Designing a minibinder against a bacterial excinuclease ATPase subunit

The surface that this binder comes to cover is a patchwork of strands, loops and a little helix, where nonpolar side chains lie among charged ones. It belongs to a bacterial excinuclease ATPase subunit, and the sequence may represent just one domain.

The target sequence is: MKKLLVLAGVCALALNLSARDDVHHFSIEEALSSPKAKGVLDPNIKLSFGSGTKGGIIKSGLTANKKTNAFNKSDKEACEWAFLSAVKTFQERAVKEGGTRVVNLTGYYKKQPFDSKTQFQCGAGALMAGVTLKGDIAK

The starting minibinder, 73 residues long, is: QSARERRERAAALEAFERFTAEFLEKHEDATRSEGERAFREYFRRLDLPNTPAMRAFIGQMLEAFLRFQNPDQ

Co-folded model of the target and the binder:
């Protein structure tokens, strides 16, 4: 079934589809406490954002580069989906490695470090949004 | 633009939404070249008009998609 959103998207799109990559900084807490996070995240794998955790690390220097379709979504909504997808990727990796925590989660969008305990960085355009996280698996 | 052209562009955007949903779920670390190949293969199989306007529109979607892929080695 075709979606009602097609008409809205077409009307908004008379313009340049390919040019935009706006870099945003959004709240980690807001994203993690959102209804969408409950359906995505594993509550048994703890998360710690920002650098500085030294103990318990079993695998380090991992990267997750997740992108999502941004069509007919606000930049914030698209970015939150991309962020949660990247976090989920790390949680799945933690399970695979036998860890219980993901630590030292920092931004690495287009290889540019962003070290924050409260915000994540996201690039958004008309059709795509992306989040890159770097981090470690720990016990 | 005609009503038909608007419907055709809408169909292409719906296809883009389906492609990105499937591709991103399965290909987290794809490079630009891998993404371009997958995009072109997916769109080649669709029953979209083969007009200069549609080819340009699909090209714009491809460029937007590739902007977010990992660089090639």
């Amino acid at each position: 079934m075709k979606k009602l959103l097609v008409l809205a998207g077409v009307c908004a799109l008379a313009l340049n589809l390919s040019a935009r990559d706006d870099v945003h900084h959004f709240s980690i807490e807001e994203a993690l406490s959102s209804p969408k996070a409950k359906g995505v995240l594993d509550p048994n794998i703890k998360l710690s954002f920002g650098s500085g955790t030294k103990g318990g690390i079993i695998k380090s220097g991992l990267t997750a580069n997740k992108k999502t379709n941004a069509f007919n979504k606000s930049d914030k909504e698209a970015c939150e989906w991309a962020f949660l997808s990247a976090v989920k990727t790390f949680q799945e990796r933690a399970v695979k490695e036998g860890g219980t925590r993901v630590v030292n989660l920092t931004g690495y969008y287009k290889k540019q470090p962003f070290d924050s305990k409260t915000q994540f960085q996201c690039g958004a355009g008309a059709l795509m949004a992306g989040v890159t996280l770097k981090g470690d698996i720990a016990k | 633009q005609s009503a038909r052209e608007r419907r055709e562009r809408a169909a292409a955007l719906e296809a883009f939404e389906r492609f990105t949903a499937e591709f991103l779920e399965k290909h987290e670390d794809a490079t630009r070249s891998e993404g371009e190949r997958a995009f072109r293969e997916y769109f080649r199989r669709l029953d979209l008009p083969n007009t200069p306007a549609m080819r340009a529109f699909i090209g714009q979607m491809l460029e937007a998609f590739l902007r977010f892929q990992n660089p090639d080695q």

Every gain, loss or lack of change described here is a computed estimate, and the structures are likewise modelled rather than measured. Each step makes one or more replacements in the binder and compares the result with the running best. At first that is the starting design, which has no reliable placement on the target.

What happens with L to K at position 13, in the binder's first helix, where the leucine has no contacts we can trust? The variant ranks lower and is dropped. Its placement is also uncertain, so the structure offers no explanation.

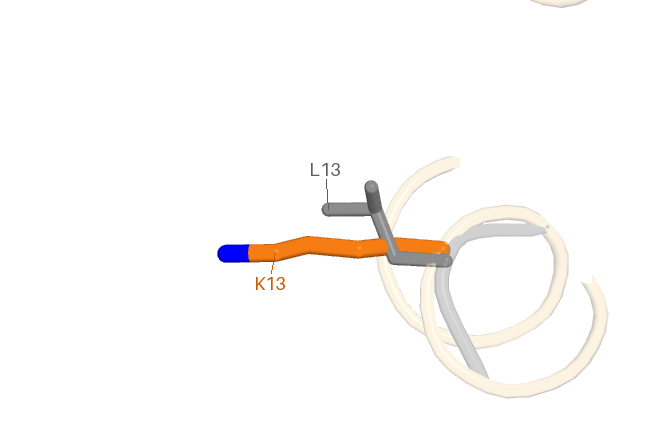
L to K at position 13, with the old side chain gray and the new one orange; target residues, blue in the close-ups, are too distant to be drawn here. Here and below, any dashes link polar atoms that lie close in one sampled model; the text follows the consensus of the predictions, so the two can differ.

How about R to Y at position 67, in the third helix, again with no known partner for the old residue? This too ranks lower than the start. The binder still finds no definite site, leaving the cause unclear.

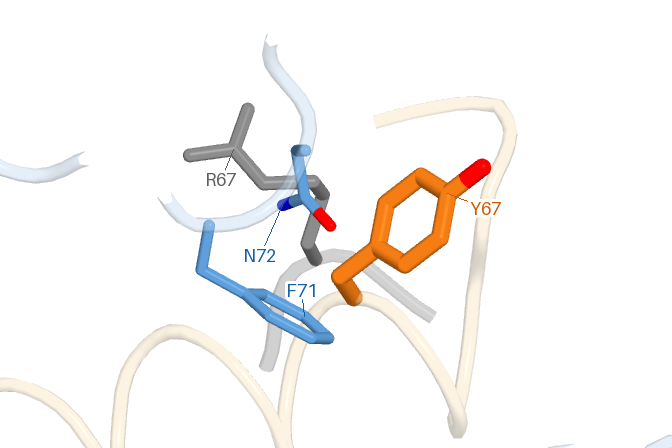
R to Y at position 67, with target F71 and N72.

What do two aromatic replacements in the first helix do, A to Y at position 10 and E to W at position 14, where neither old residue has a dependable contact? Predicted binding weakens, and the start remains the running best. There is no trustworthy interface to inspect, and the two effects cannot be separated.

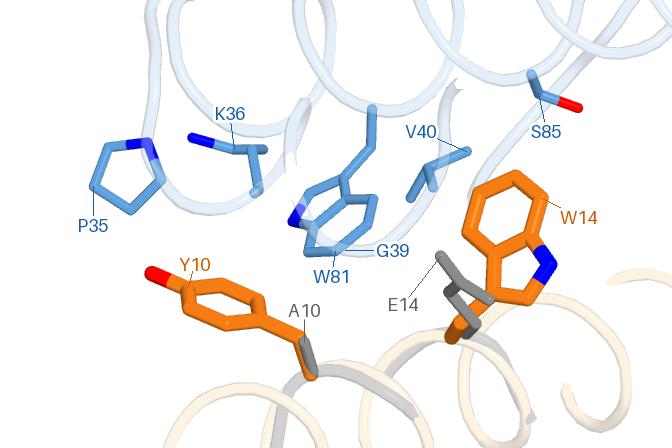
A to Y at position 10 and E to W at position 14, with target P35, K36, V40, W81 and S85.

What if the charge of the unplaced arginine is reversed, with R to E at position 67? The design ranks far higher and becomes the running best. It now has a definite pose, in which binder E67 makes a salt bridge and a backbone hydrogen bond with target K110. It also rests against target D21, despite their shared negative charge. Plausibly, the shorter acidic side chain suits a spot where arginine would be repelled by the target's lysine.

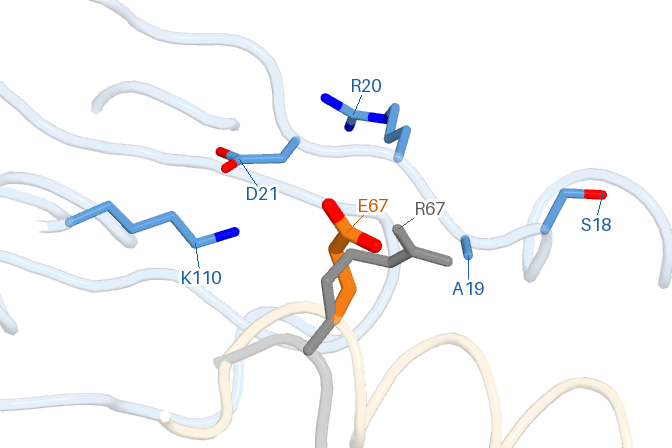
R to E at position 67, with target A19, R20, D21 and K110.

Binder E63, in the third helix, only grazes target A19, so what follows from E to P at position 63? The variant ranks far lower and is discarded. Its placement becomes unreliable, probably because proline, which lacks a backbone amide hydrogen, disturbs the helix that carries binder E67.

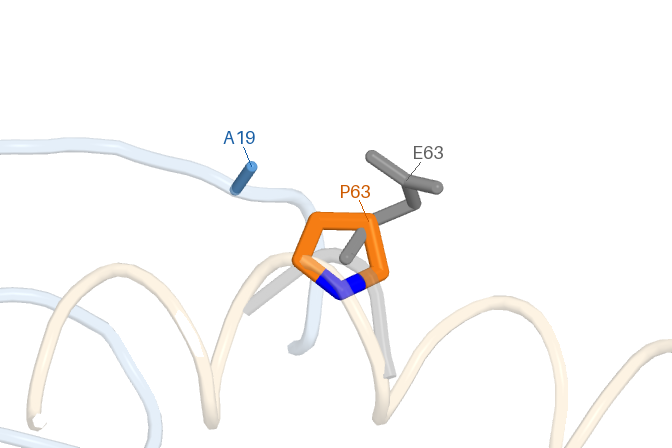
E to P at position 63, with target A19.

On the same helix, M61 lies against target L127. How does M to W at position 61 fare? It is predicted to bind much more weakly, so methionine stays. No clear pose survives, suggesting that a rigid double ring cannot fit where the flexible chain does.

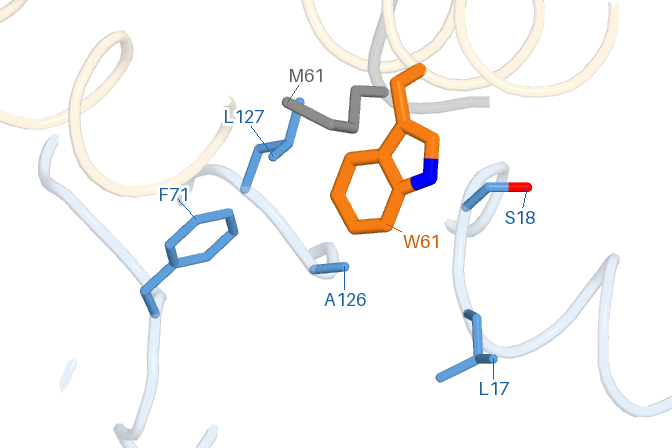
M to W at position 61, with target L17, F71, A126 and L127.

Binder A64, a turn further along, also touches target L127. What comes of A to M at position 64? The design falls far below the running best. It no longer settles in a definite place, perhaps because a long side chain keeps the helix from approaching the target closely.

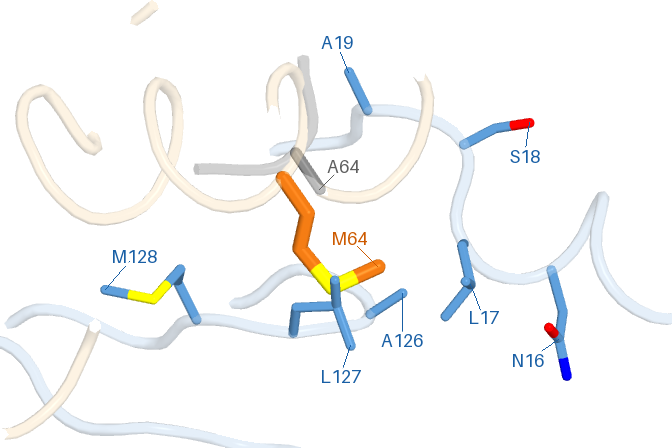
A to M at position 64, with target L17, A19, L127 and M128.

In the binder's tail, N70 brushes target N65 and K67. Does N to D at position 70 matter? It ranks higher and is carried forward. The aspartate keeps the same light contacts, while binder E67 gains packing against target A19. A negative charge near target K67 may help, although no salt bridge appears.

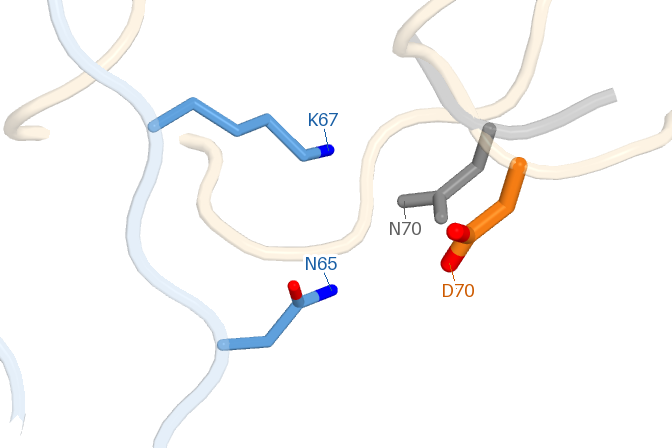
N to D at position 70, with target N65 and K67.

Binder E67 now rests on target A19 and D21 and pairs with target K110. What is the effect of E to L at position 67? The variant is predicted to bind more tightly and takes over as the running best. Leucine gives up the salt bridge, keeps the backbone hydrogen bond to target K110, and lies along target A19, R20 and D21. Elsewhere, binder L24 meets target T68, and binder R32 comes near the similarly charged target K110. Broader packing and relief from repulsion by target D21 seem to outweigh the lost charge pair.

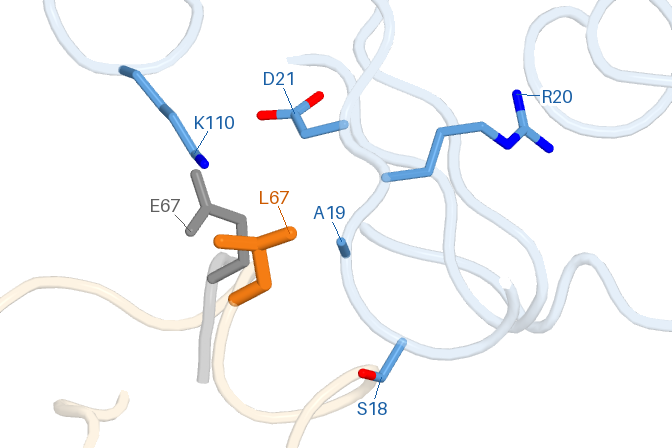
E to L at position 67, with target A19, R20, D21 and K110.

Back in the tail, Q69 makes glancing contact with target K67 and M128. Where does Q to D at position 69 leave the design? It ranks far lower and is set aside, even though the aspartate forms a salt bridge with target K67. Binder T20 gains packing on target M128, and binder F65 a backbone hydrogen bond to target K67. However, binder L24 loses target T68 and M128, while binder E28 loses target A64 and approaches the acidic target E92. The rearrangement apparently costs more than the new contacts return.

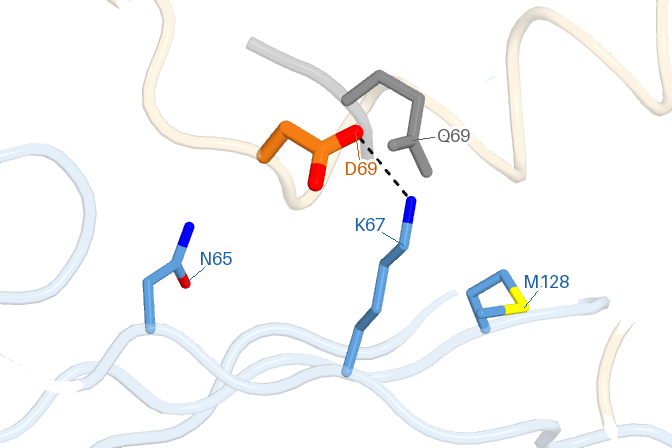
Q to D at position 69, with target N65, K67 and M128.

Binder E28, in the loop after the first helix, sits against target A64 and N65, hydrogen bonds to the backbone of that asparagine, and makes a backbone hydrogen bond with target K67. What if E to P at position 28 is combined with Q to M at position 69, the lightly engaged tail residue? Predicted binding is much weaker, and neither is kept. The pose becomes uncertain. Proline could disrupt the loop's hydrogen bonds, but this step cannot apportion the loss.

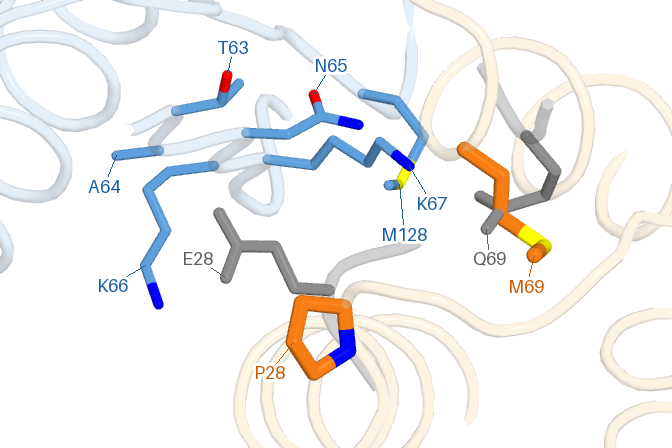
E to P at position 28 and Q to M at position 69, with target A64, N65, K67 and M128.

And what of D to E at position 47, a binder loop residue with no lasting target contact? The design ranks about the same, and the running best stands. Glutamate finds no steady partner either, which would explain the indifference.

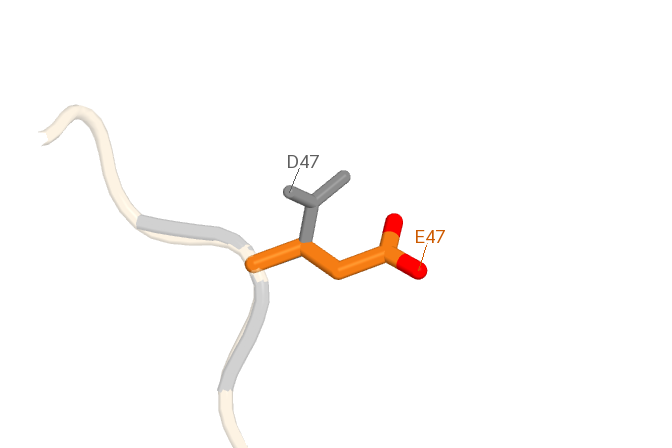
D to E at position 47, with no target residue near enough to draw.

With the binder now placed, its L13 leans on target F71. How does L to M at position 13 turn out? It ranks lower, so leucine remains. Methionine reaches both target F71 and L127, but binder E28 loses its packing on target A64, and binder D29 its hydrogen bond to target N65. The local gain may come at the expense of the loop's fit.

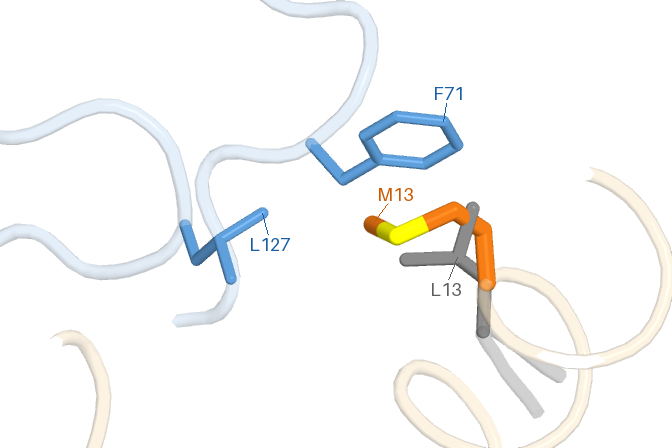
L to M at position 13, with target F71 and L127.

Binder F68, on the third helix, nestles among target D21, Y109, G123, A124, G125, M128 and A129, with a backbone hydrogen bond to target K67. What does F to M at position 68 bring? The variant is predicted to bind far more weakly and is dropped. It has no dependable pose. The target's small glycines and alanines probably form a bed that a flat ring fills better than a thin chain.

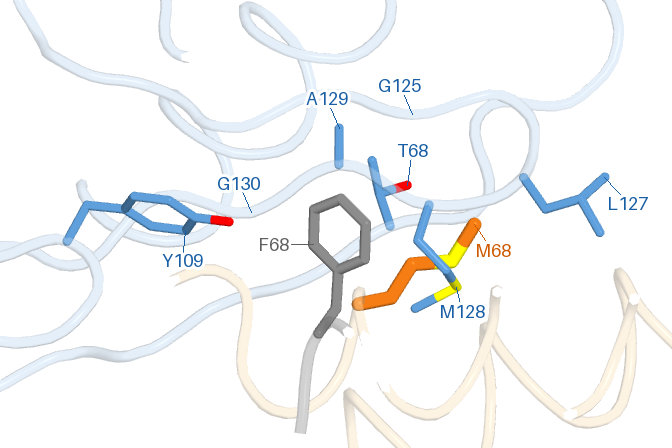
F to M at position 68, with target Y109, G125, M128 and A129.

What about E to A at position 28 on its own, changing the residue that engages target A64, N65 and K67? This ranks far lower, and glutamate is retained. The binder loses its defined placement, which suggests that the glutamate side chain, with its packing and its bond to the target backbone, helps anchor the loop.

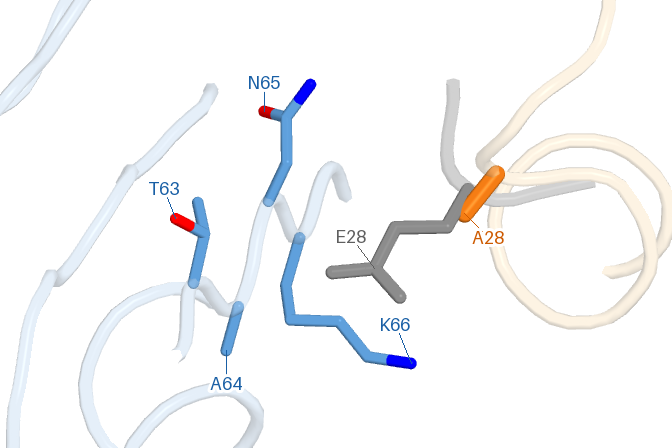
E to A at position 28, with target T63, A64, N65 and K66.

How does the design respond to E to H at position 28, facing that same strand, together with A to R at position 64, where alanine touches target L127? Much weaker binding is predicted, and the pair is rejected. Again the pose is unresolved. Either replacement could be responsible, since both removing the glutamate and putting a long chain at position 64 are costly in earlier steps.

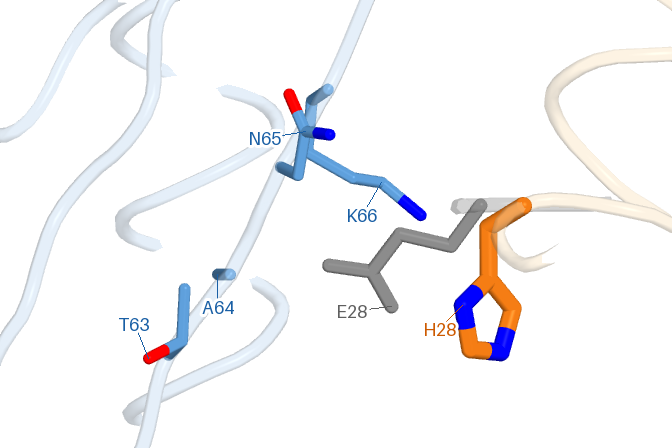
E to H at position 28, with target T63, A64, N65 and K66.

Binder L67 lies along target A19, R20 and D21, with its backbone bond to target K110. What does L to Y at position 67 do in this setting? It ranks far below the running best. No convincing placement remains, and the ring may be too bulky for the space that leucine occupies.

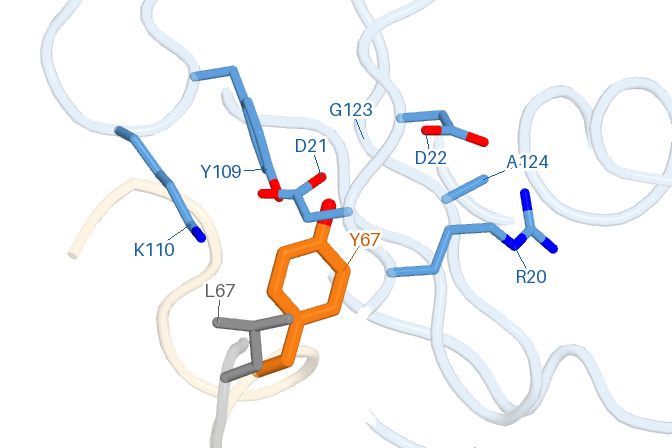
L to Y at position 67, with target R20, D21, Y109 and K110.

In the third helix, Q60 rests on target L17 and A64 on target L127. What results from Q to R at position 60 with A to N at position 64? The pair ranks higher, and both enter the running best. Binder R60 only skims target L17, while binder N64 hydrogen bonds to that leucine's backbone and contacts target A19 and L127. A compact polar side chain may fit where longer ones do not, though neither replacement is tested alone, so the credit belongs to the pair.

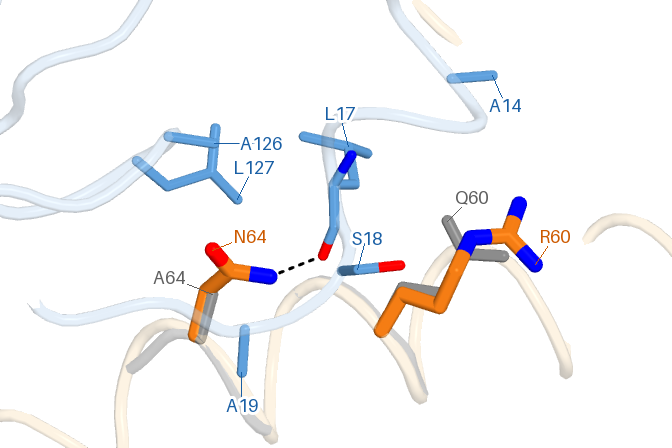
Q to R at position 60 and A to N at position 64, with target L17, S18, A19 and L127.

How does L to F at position 67 compare, given leucine's contacts with target A19, R20, D21 and K110? It is predicted to bind much more weakly, and leucine stays. Phenylalanine still touches target R20 and D21 but loses target A19 and the backbone hydrogen bond to target K110. Taken with tyrosine, this suggests that the ring itself fits poorly, with or without a hydroxyl.

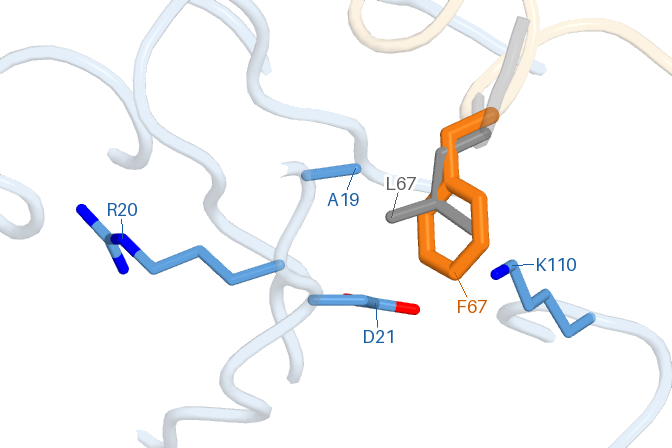
L to F at position 67, with target A19, R20, D21 and K110.

The best design overall carries Q to R at position 60, A to N at position 64, R to L at position 67 (by way of E) and N to D at position 70. It ranks far higher than the start, and its interface is predicted with confidence.

Its sequence is: QSARERRERAAALEAFERFTAEFLEKHEDATRSEGERAFREYFRRLDLPNTPAMRAFIGRMLENFLLFQDPDQ

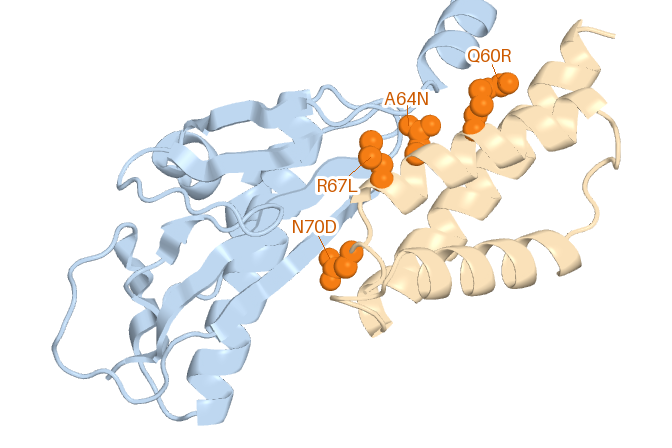
The whole final complex, with the target pale blue, the binder pale orange and the side chains that differ from the start as orange spheres.

So what does this target want from a binder? The predictions favor an interface built around the third helix, with an aromatic F68 over the target stretch from G123 to A129 and a medium-sized aliphatic L67 along target A19, R20 and D21. They favor a flexible M61 against target L127 and a compact residue at position 64, where asparagine, introduced with R60, reaches the backbone of target L17. Binder L13, F16, L24, F57 and F65 add packing across target L17, F71, L127 and M128. On the polar side, binder E28 and D29 hold the target strand around N65, and aspartate is preferred to asparagine at position 70.

The predictions disfavor rings or arginine at position 67, tryptophan at 61, long side chains at 64, proline at 63, aspartate at 69, methionine at 13 or 68, and the loss of glutamate at 28. Above all, they favor keeping the helix and the loop seated together over adding a contact that unsettles either.